An aspartate in a loop of the target, large ribosomal subunit protein bL28, lay between both chains of the starting antibody Fv, in a site that also included helical leucines and lysines and the C-terminal tail. Nothing was measured experimentally: all structures and effects on binding were computed.

Target sequence: MSRRCEITGVGPMVGHNVSHSNIKTKRRFMPNLTKVTVLSDALGQNVTLRVTNAALRTVDAKGGLDAVLLKARDEVLSPRALKIKRQIKAKLAEQPAA

Starting Fv: VH: QVQLVQSGAEVKKPGASVKVSCKASGYTFTDYGISWVRQAPGQGLEWMGWIFSDYDLTSYNQKLQGRVTMTTDTSTSTAYMELRSLRSDDTAVYYCARFTLGRGMTMDYWGQGTLVTVSS VL: DIVMTQSPDSLAVSLGERATINCKSSQSLTKRNSGNNYVTWYQQKPGQPPKLLIYWTSRRASGVPDRFSGSGSGTDFTLTISSLQAEDVAVYYCQSRYGGPFTFGQGTKLEIK

In silico complex, binder last:
Amino acid sequence: MSRRCEITGVGPMVGHNVSHSNIKTKRRFMPNLTKVTVLSDALGQNVTLRVTNAALRTVDAKGGLDAVLLKARDEVLSPRALKIKRQIKAKLAEQPAA
Amino acid sequence: QVQLVQSGAEVKKPGASVKVSCKASGYTFTDYGISWVRQAPGQGLEWMGWIFSDYDLTSYNQKLQGRVTMTTDTSTSTAYMELRSLRSDDTAVYYCARFTLGRGMTMDYWGQGTLVTVSS
Amino acid sequence: DIVMTQSPDSLAVSLGERATINCKSSQSLTKRNSGNNYVTWYQQKPGQPPKLLIYWTSRRASGVPDRFSGSGSGTDFTLTISSLQAEDVAVYYCQSRYGGPFTFGQGTKLEIK
């Protein structure tokens, strides 16, 4: 189970709760991830990724997955999302077959 | 409201070059590509290529044999298409269109067209 | 080499009657992509640039009247105008989403009979 959004890289954060006695305790803040299936128009295929609701809203606002992946920095994408981005780039550069 | 406004008609001689501009407004320029399509008189549509400025991604129709260059200036939200070594059969109306990767990879808004006439 | 072939090349239809335009790909786009095939339809009225009409085979673009519908799968796709209006006189183009260069059909000229 991935702990990070596959599109934005948002993942677990460590912080502190402060009690009345001013004692700090470690706390892990988990992002809310949803498994979503979205169409890649360039690939003509459905793609399943685990993403935050914020990332999903961005996909909806940009009219699809492909534009979001192409705009994302490679280092924040999951290995699976980066592979899909590379497939989209290759598809978009493809000439009609003779 | 999305608008694409192209530069004016051009008359050129064979062997010259032409550069058509396409100024976009009403949307975030870097969120979309620009596609170029031409239409010879009485003929159908011929895709020339497209460019995504933000992704450094350009693709050209192989039939144009490296005679075309597409560029953008994001500071002015303007796309350019340059066609070199013009021939008489390059006479056409040249369109720019906003290219979206969503909704089946479509050209959803089109410029008014630029007539380029190539004659001796 | 995928070719999009439209039929007929032209047709004349009486006002209020049904017009049907076919678009056929030379190879199944499903076999080539292992995914869904989608066709896009454009309308080009005389003296105007093309206009997006239908995407994802059957979805109307914004502002397109519901007398326009699209259908099809595999290699065979259809644009239907259920009740032809005078303003529907245009050339209609189908287009494949495949690859970098988009493949347009040759166009179908629609006229009033």
């Amino acid at each position: 189970m991935s702990r990070r959004c596959e599109i934005t890289g948002v993942g677990p954060m460590v912080g502190h709760n402060v009690s009345h006695s001013n004692i700090k305790t470690k706390r892990r803040f988990m992002p809310n991830l949803t498994k979503v299936t979205v169409l890649s128009d360039a690939l003509g295929q459905n793609v399943t990724l685990r993403v935050t609701n914020a990332a999903l809203r961005t996909v909806d606002a940009k009219g699809g997955l492909d534009a979001v992946l192409l705009k994302a920095r490679d280092e924040v994408l999951s290995p699976r999302a980066l592979k899909i981005k590379r497939q989209i780039k290759a598809k978009l550069a493809e000439q009609p077959a003779a | 409201q999305v608008q694409l406004v192209q530069s004016g008609a051009e008359v050129k001689k064979p062997g010259a070059s032409v550069k058509v501009s396409c100024k976009a407004s009403g949307y975030t320029f870097t969120d979309y590509g620009i596609s170029w399509v031409r239409q010879a008189p009485g003929q159908g549509l011929e895709w020339m290529g497209w460019i995504f400025s933000d992704y450094d991604l350009t693709s050209y129709n192989q039939k144009l044999q490296g005679r075309v260059t597409m560029t953008t200036d994001t500071s002015t939200s303007t796309a350019y298409m340059e066609l070199r070594s013009l021939r008489s059969d390059d006479t056409a109306v040249y369109y720019c269109a906003r290219f979206t990767l969503g909704r089946g990879m479509t050209m959803d808004y089109w410029g008014q067209g630029t007539l380029v006439t190539v004659s001796s | 080499d995928i070719v999009m072939t439209q039929s007929p090349d032209s047709l004349a239809v009486s006002l209020g009657e049904r017009a049907t335009i076919n678009c056929k790909s030379s190879q199944s786009l499903t076999k080539r992509n292992s995914g869904n095939n989608y066709v896009t339809w454009y309308q080009q009225k005389p003296g105007q640039p093309p206009k997006l009409l239908i995407y994802w085979t059957s979805r109307r673009a914004s502002g397109v009247p519901d007398r326009f519908s699209g259908s099809g799968s595999g290699t065979d796709f259809t644009l239907t105008i259920s009740s032809l209006q005078a303003e529907d006189v245009a050339v209609y183009y189908c287009q494949s989403r495949y690859g970098g260069p988009f493949t347009f059909g040759q166009g179908t000229k629609l006229e009033i009979k």

Numbering runs sequentially along each chain and follows no antibody convention. Binder residues are marked heavy or light, and all others belong to the target. Each trial was built on the incumbent, the best design up to that point.

Trial 1 introduced heavy R103P + light Y98F. The arginine backbone had hydrogen-bonded to D41, and the tyrosine had rested against K91. Binding was expected to be stronger than that of the starting design, and both mutations were kept. The proline only grazed D41 and G63, and the phenylalanine K91, while light Y38 traded packing on L39 for a hydrogen bond to the D41 backbone. That bond may have helped, but light R97 also approached the like-charged K91, and the contacts did not clearly explain the gain.

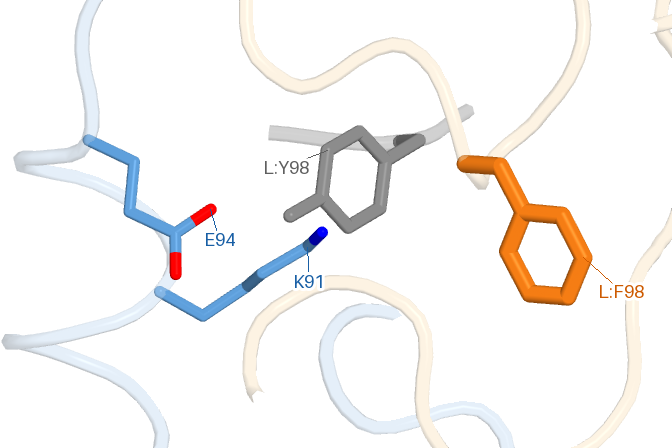
Light Y98F with target K91 and E94, showing the old side chain in gray, the new in orange and target residues in blue. Only one of the repeated predictions is pictured each time, with dashes for its possible hydrogen bonds; the text goes by what most predictions agree on, which may be fewer bonds.

Trial 2, light R32K, replaced an arginine that packed against E94 and formed a salt bridge with it. The variant behaved in the model as a binder equivalent to the incumbent and was not kept. The lysine retained the charge but found no lasting contact, suggesting that this salt bridge contributed little.

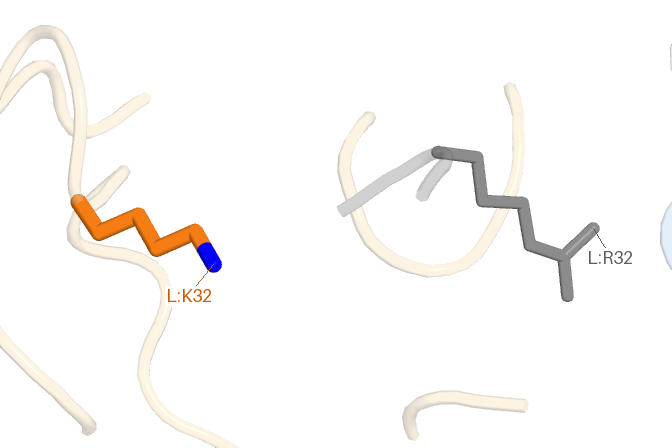
Light R32K, with the old binder overlaid on the new pose and no target residue near enough to draw.

Trial 3 combined heavy L101I + light S34T. The leucine had lain against D66, A67, L70 and L92, and the serine had brushed L43 and Q45. Neither variant nor incumbent was predicted to be the better binder, so the incumbent stayed. The isoleucine kept only D66 and L92, and the threonine matched the serine's contacts. These conservative exchanges apparently preserved enough packing.

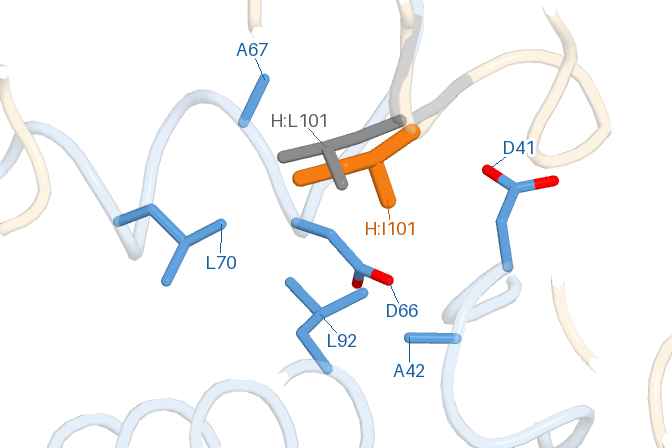
Heavy L101I with target D41, A42, D66, A67, L70 and L92.

Trial 4, light P101V, altered a CDR-L3 proline with no stable target contact. Set against the incumbent, the variant showed superior computed binding and replaced it. The valine packed against P96 and the pose shifted: heavy T30 hydrogen-bonded to K71, heavy D31 met K62 and heavy Y32 met G63. Heavy L57 and heavy L101 left L92, and heavy S59 lost its bond to the E94 backbone. The gain could have come from the nonpolar contact with the tail, the repositioning, or both.

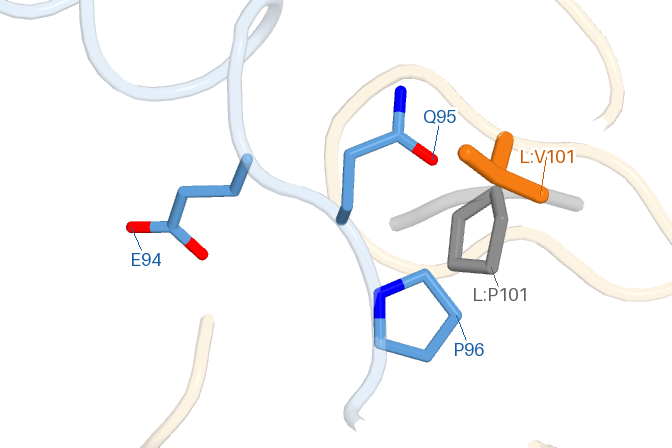
Light P101V with target E94, Q95 and P96.

Trial 5 introduced heavy P103E + light G100V. The proline had skimmed D41, and the glycine had made backbone-to-backbone hydrogen bonds with L92 and E94. Binding was expected to be far weaker than the incumbent's, and the pair was dropped. The glutamate backbone bonded to D41, but the valine merely packed against L92, and light R97 lost its bond to A42. A branched side chain probably obstructed the close backbone approach that glycine allowed, although placing an acid near D41 may also have hurt.

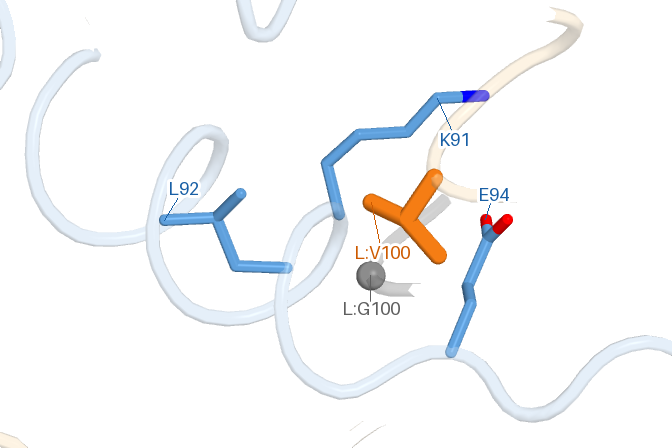
Light G100V with target K91, L92 and E94.

Trial 6 paired heavy T28V + heavy Y32A. The threonine had marginally touched K62, and the tyrosine had leaned on G63. The variant was modelled as an equivalent binder, and the incumbent remained. Neither new residue held a target contact, implying that both original side chains were dispensable.

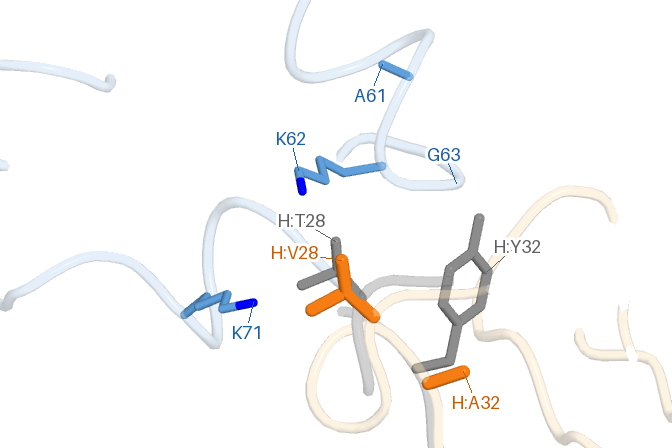
Heavy T28V + heavy Y32A with target A61, K62, G63 and K71.

Trial 7 tested light F98Y + light G99H. The phenylalanine had by then settled against Q95 and P96, and the glycine had grazed K91, L92 and E94. Of the two designs, the incumbent was predicted to be by far the better binder and was retained. The tyrosine had no steady partner, and the histidine only brushed the tail. Light G100 lost both backbone bonds, and light D1 lost its bond to A97. Disrupted backbone pairing was the likely cause, though neither mutation was tested alone.

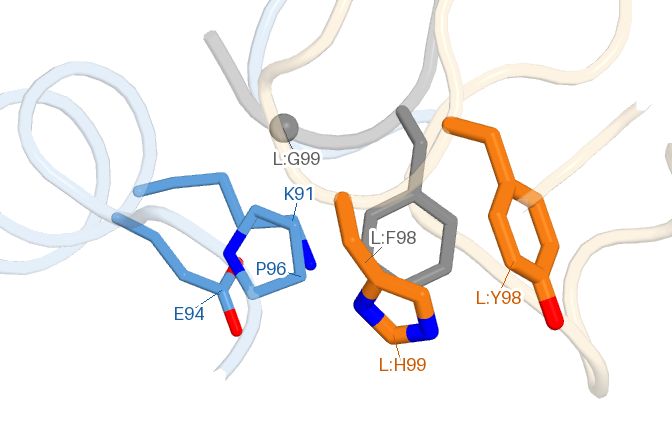
Light F98Y + light G99H with target K91, E94 and P96, the old binder overlaid on the new pose.

Trial 8 combined heavy T30Y + light V101Q. The threonine had hydrogen-bonded to K71, and the valine had contacted P96. Predicted binding was inferior to that of the incumbent, which stayed. The tyrosine scarcely reached K71, whereas the glutamine still lay against P96. Heavy Y32 left G63, heavy L57 left L70, and light G100 lost its E94 bond. The missing K71 bond or a polar amide beside the proline ring could have been responsible.

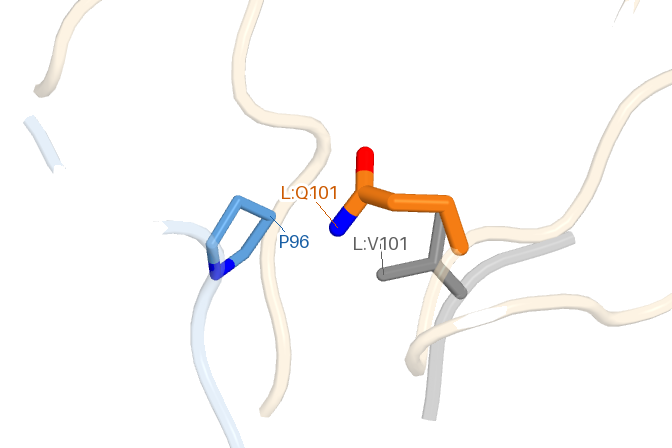
Light V101Q with target P96, the old binder overlaid on the new pose.

Trial 9 introduced light S34D + light N37K in CDR-L1. The serine had made glancing contact with A42 and K91, and the asparagine with G44. Binding was expected to be on par with the incumbent's, and neither mutation was kept. The aspartate packed against K91 without a salt bridge, and the lysine had no stable partner, so the added charges seemed to offer little.

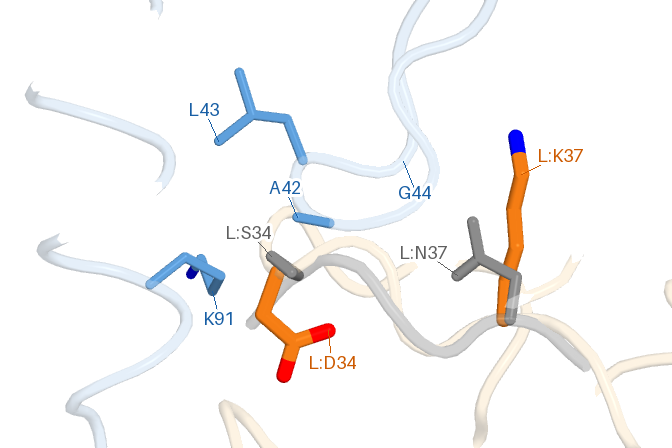
Light S34D + light N37K with target A42, L43, G44 and K91.

Trial 10, heavy G102K, changed a CDR-H3 glycine that skimmed D41 and G63. The variant behaved computationally as the incumbent's equal and was set aside. The lysine lay along D41 and G64 without forming a salt bridge, while light G100 lost its E94 bond. The position appeared to have room for a side chain but no need of one.

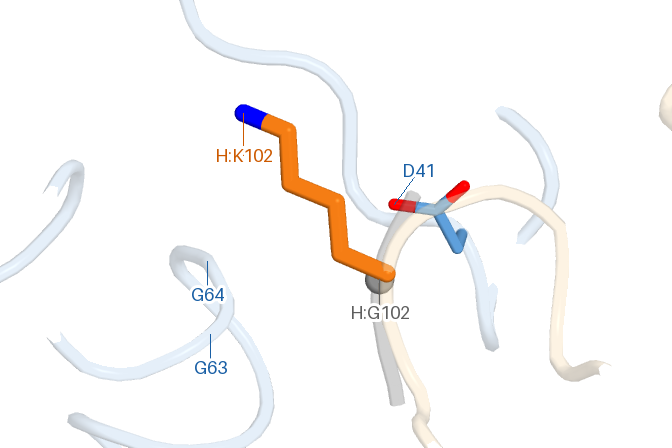
Heavy G102K with target D41, G63 and G64.

Trial 11, light G35L, replaced a glycine loosely touching the stretch from D41 to G44. Neither design emerged as the better predicted binder, and the incumbent stood. The leucine only grazed G44 and N46, while heavy Q62 gained contact with Q95. The added hydrophobic bulk probably found no surface to bury itself against.

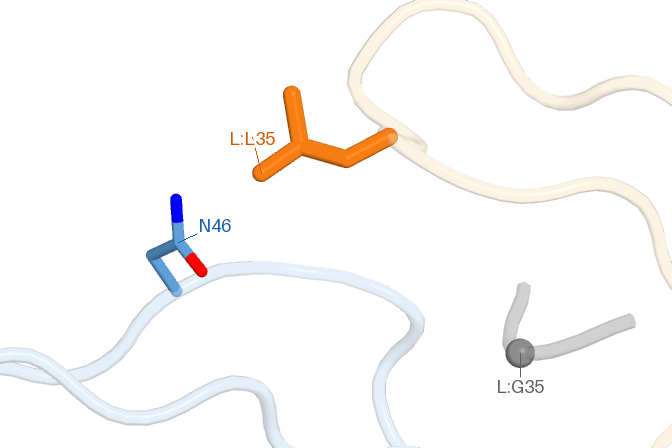
Light G35L with target N46, the old binder overlaid on the new pose.

Trial 12, light R97Y, replaced an arginine that hydrogen-bonded to the backbones of D41 and A42 and packed against A42. Against the incumbent, computed binding was far inferior, and the mutation was discarded. The variant could not be placed reliably on the target, leaving its contacts unknown. Arginine can donate hydrogen bonds to several carbonyls at once, an arrangement that tyrosine presumably could not reproduce.

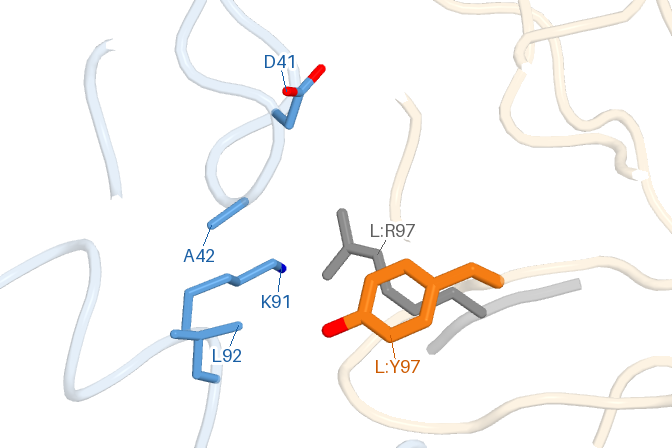
Light R97Y with target D41, A42, K91 and L92.

Trial 13 paired heavy L101F + light W56R. The leucine had rested on D66 and A67, and the tryptophan had covered L39 and D41, hydrogen-bonding to the latter. Binding was expected to be stronger than the incumbent's, and both mutations were carried forward. The phenylalanine spanned A67, L70 and L92, while the arginine kept L39 and formed a salt bridge with D41. Fuller hydrophobic packing and charge complementarity were both plausible contributors, and the gain came despite light G100 losing its E94 bond.

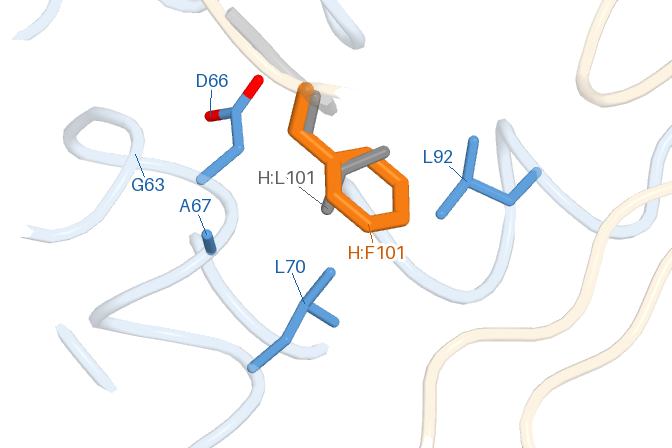
Heavy L101F with target G63, D66, A67, L70 and L92.

Trial 14 tested heavy Y55D + heavy G104N. The tyrosine had lain against K71, and the glycine backbone had bonded to D41. The variant was modelled as a severely compromised binder and was rejected. The aspartate formed a salt bridge with K89, but the asparagine held no contact. Heavy D31 lost its K62 salt bridge, heavy G102 its G63 bond and light R56 its L39 packing. Replacing the glycine may have distorted CDR-H3, or the new charge may have drawn the Fv out of position.

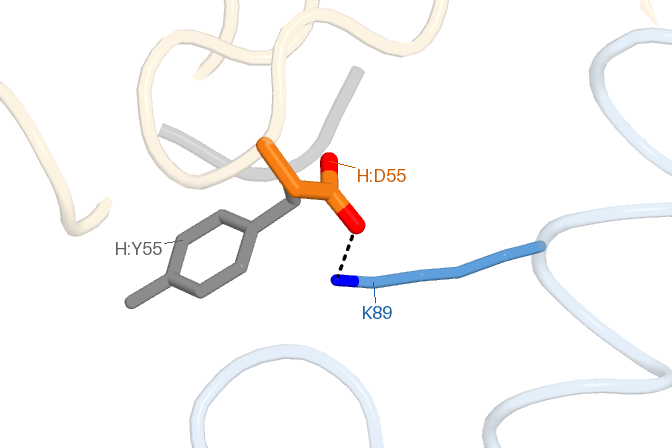
Heavy Y55D with target K89, the old binder overlaid on the new pose.

Trial 15 combined heavy Y55N + heavy G102L, changing the same tyrosine on K71 and a glycine whose backbone paired with that of G63. Predicted binding was indistinguishable from that of the incumbent, which was retained. The asparagine only brushed L70, while the leucine preserved the backbone bond and packed against G63 and G64. The tyrosine thus seemed replaceable, unless the leucine compensated for its loss.

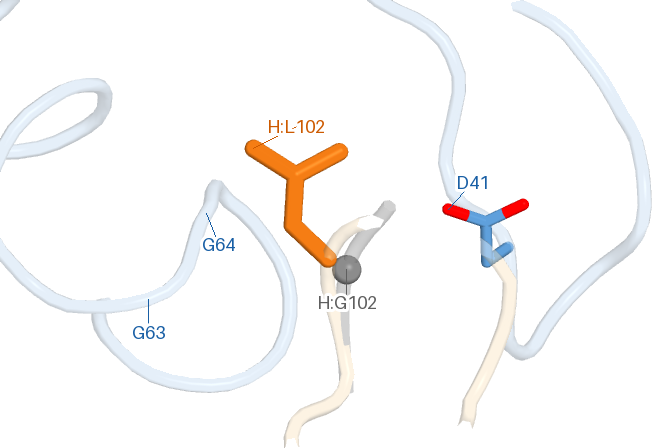
Heavy G102L with target D41, G63 and G64.

The best design overall came from trial 13 and carried heavy L101F + heavy R103P + light W56R + light Y98F + light P101V. Its predicted binding was far better than that of the starting Fv, and its interface was modelled with confidence.

Final Fv: VH: QVQLVQSGAEVKKPGASVKVSCKASGYTFTDYGISWVRQAPGQGLEWMGWIFSDYDLTSYNQKLQGRVTMTTDTSTSTAYMELRSLRSDDTAVYYCARFTFGPGMTMDYWGQGTLVTVSS VL: DIVMTQSPDSLAVSLGERATINCKSSQSLTKRNSGNNYVTWYQQKPGQPPKLLIYRTSRRASGVPDRFSGSGSGTDFTLTISSLQAEDVAVYYCQSRFGGVFTFGQGTKLEIK

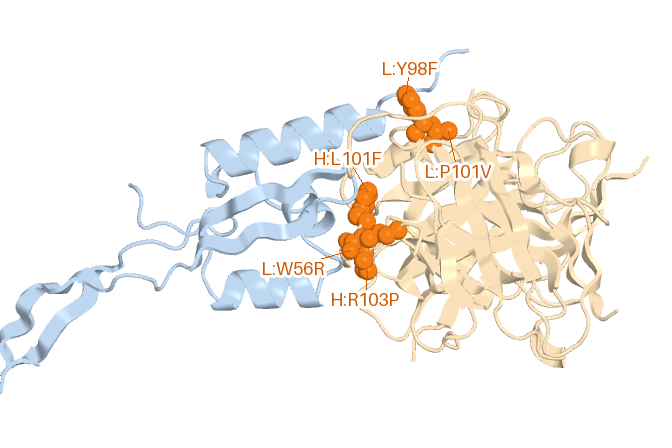
The final complex, with the target in pale blue, the binder in pale orange and side chains that differ from the start as orange spheres.

Overall, the predictions favored a binder that engaged three regions. At the D41 loop, they favored light R97 bonding to the target backbone, light R56 pairing with the acid, heavy G104 supplying a backbone bond and heavy M105 packing alongside. On the helical surface formed by A67, L70 and L92, they favored hydrophobic side chains, namely heavy F101, heavy W50, heavy F52 and heavy L57, with the acidic heavy D31 bridging K62 and K71. At the tail, they favored nonpolar light F98 and light V101 against P96, with light G100 bonding to the L92 backbone. Of these preferences, only light R97 and light V101 were isolated by single mutations.

The changes to avoid were tyrosine at light 97 and, on the evidence of paired mutations, larger residues in place of the glycines at light 99, light 100 and heavy 104. Added charge or bulk in CDR-L1 or at heavy 102 was tolerated but brought no predicted gain.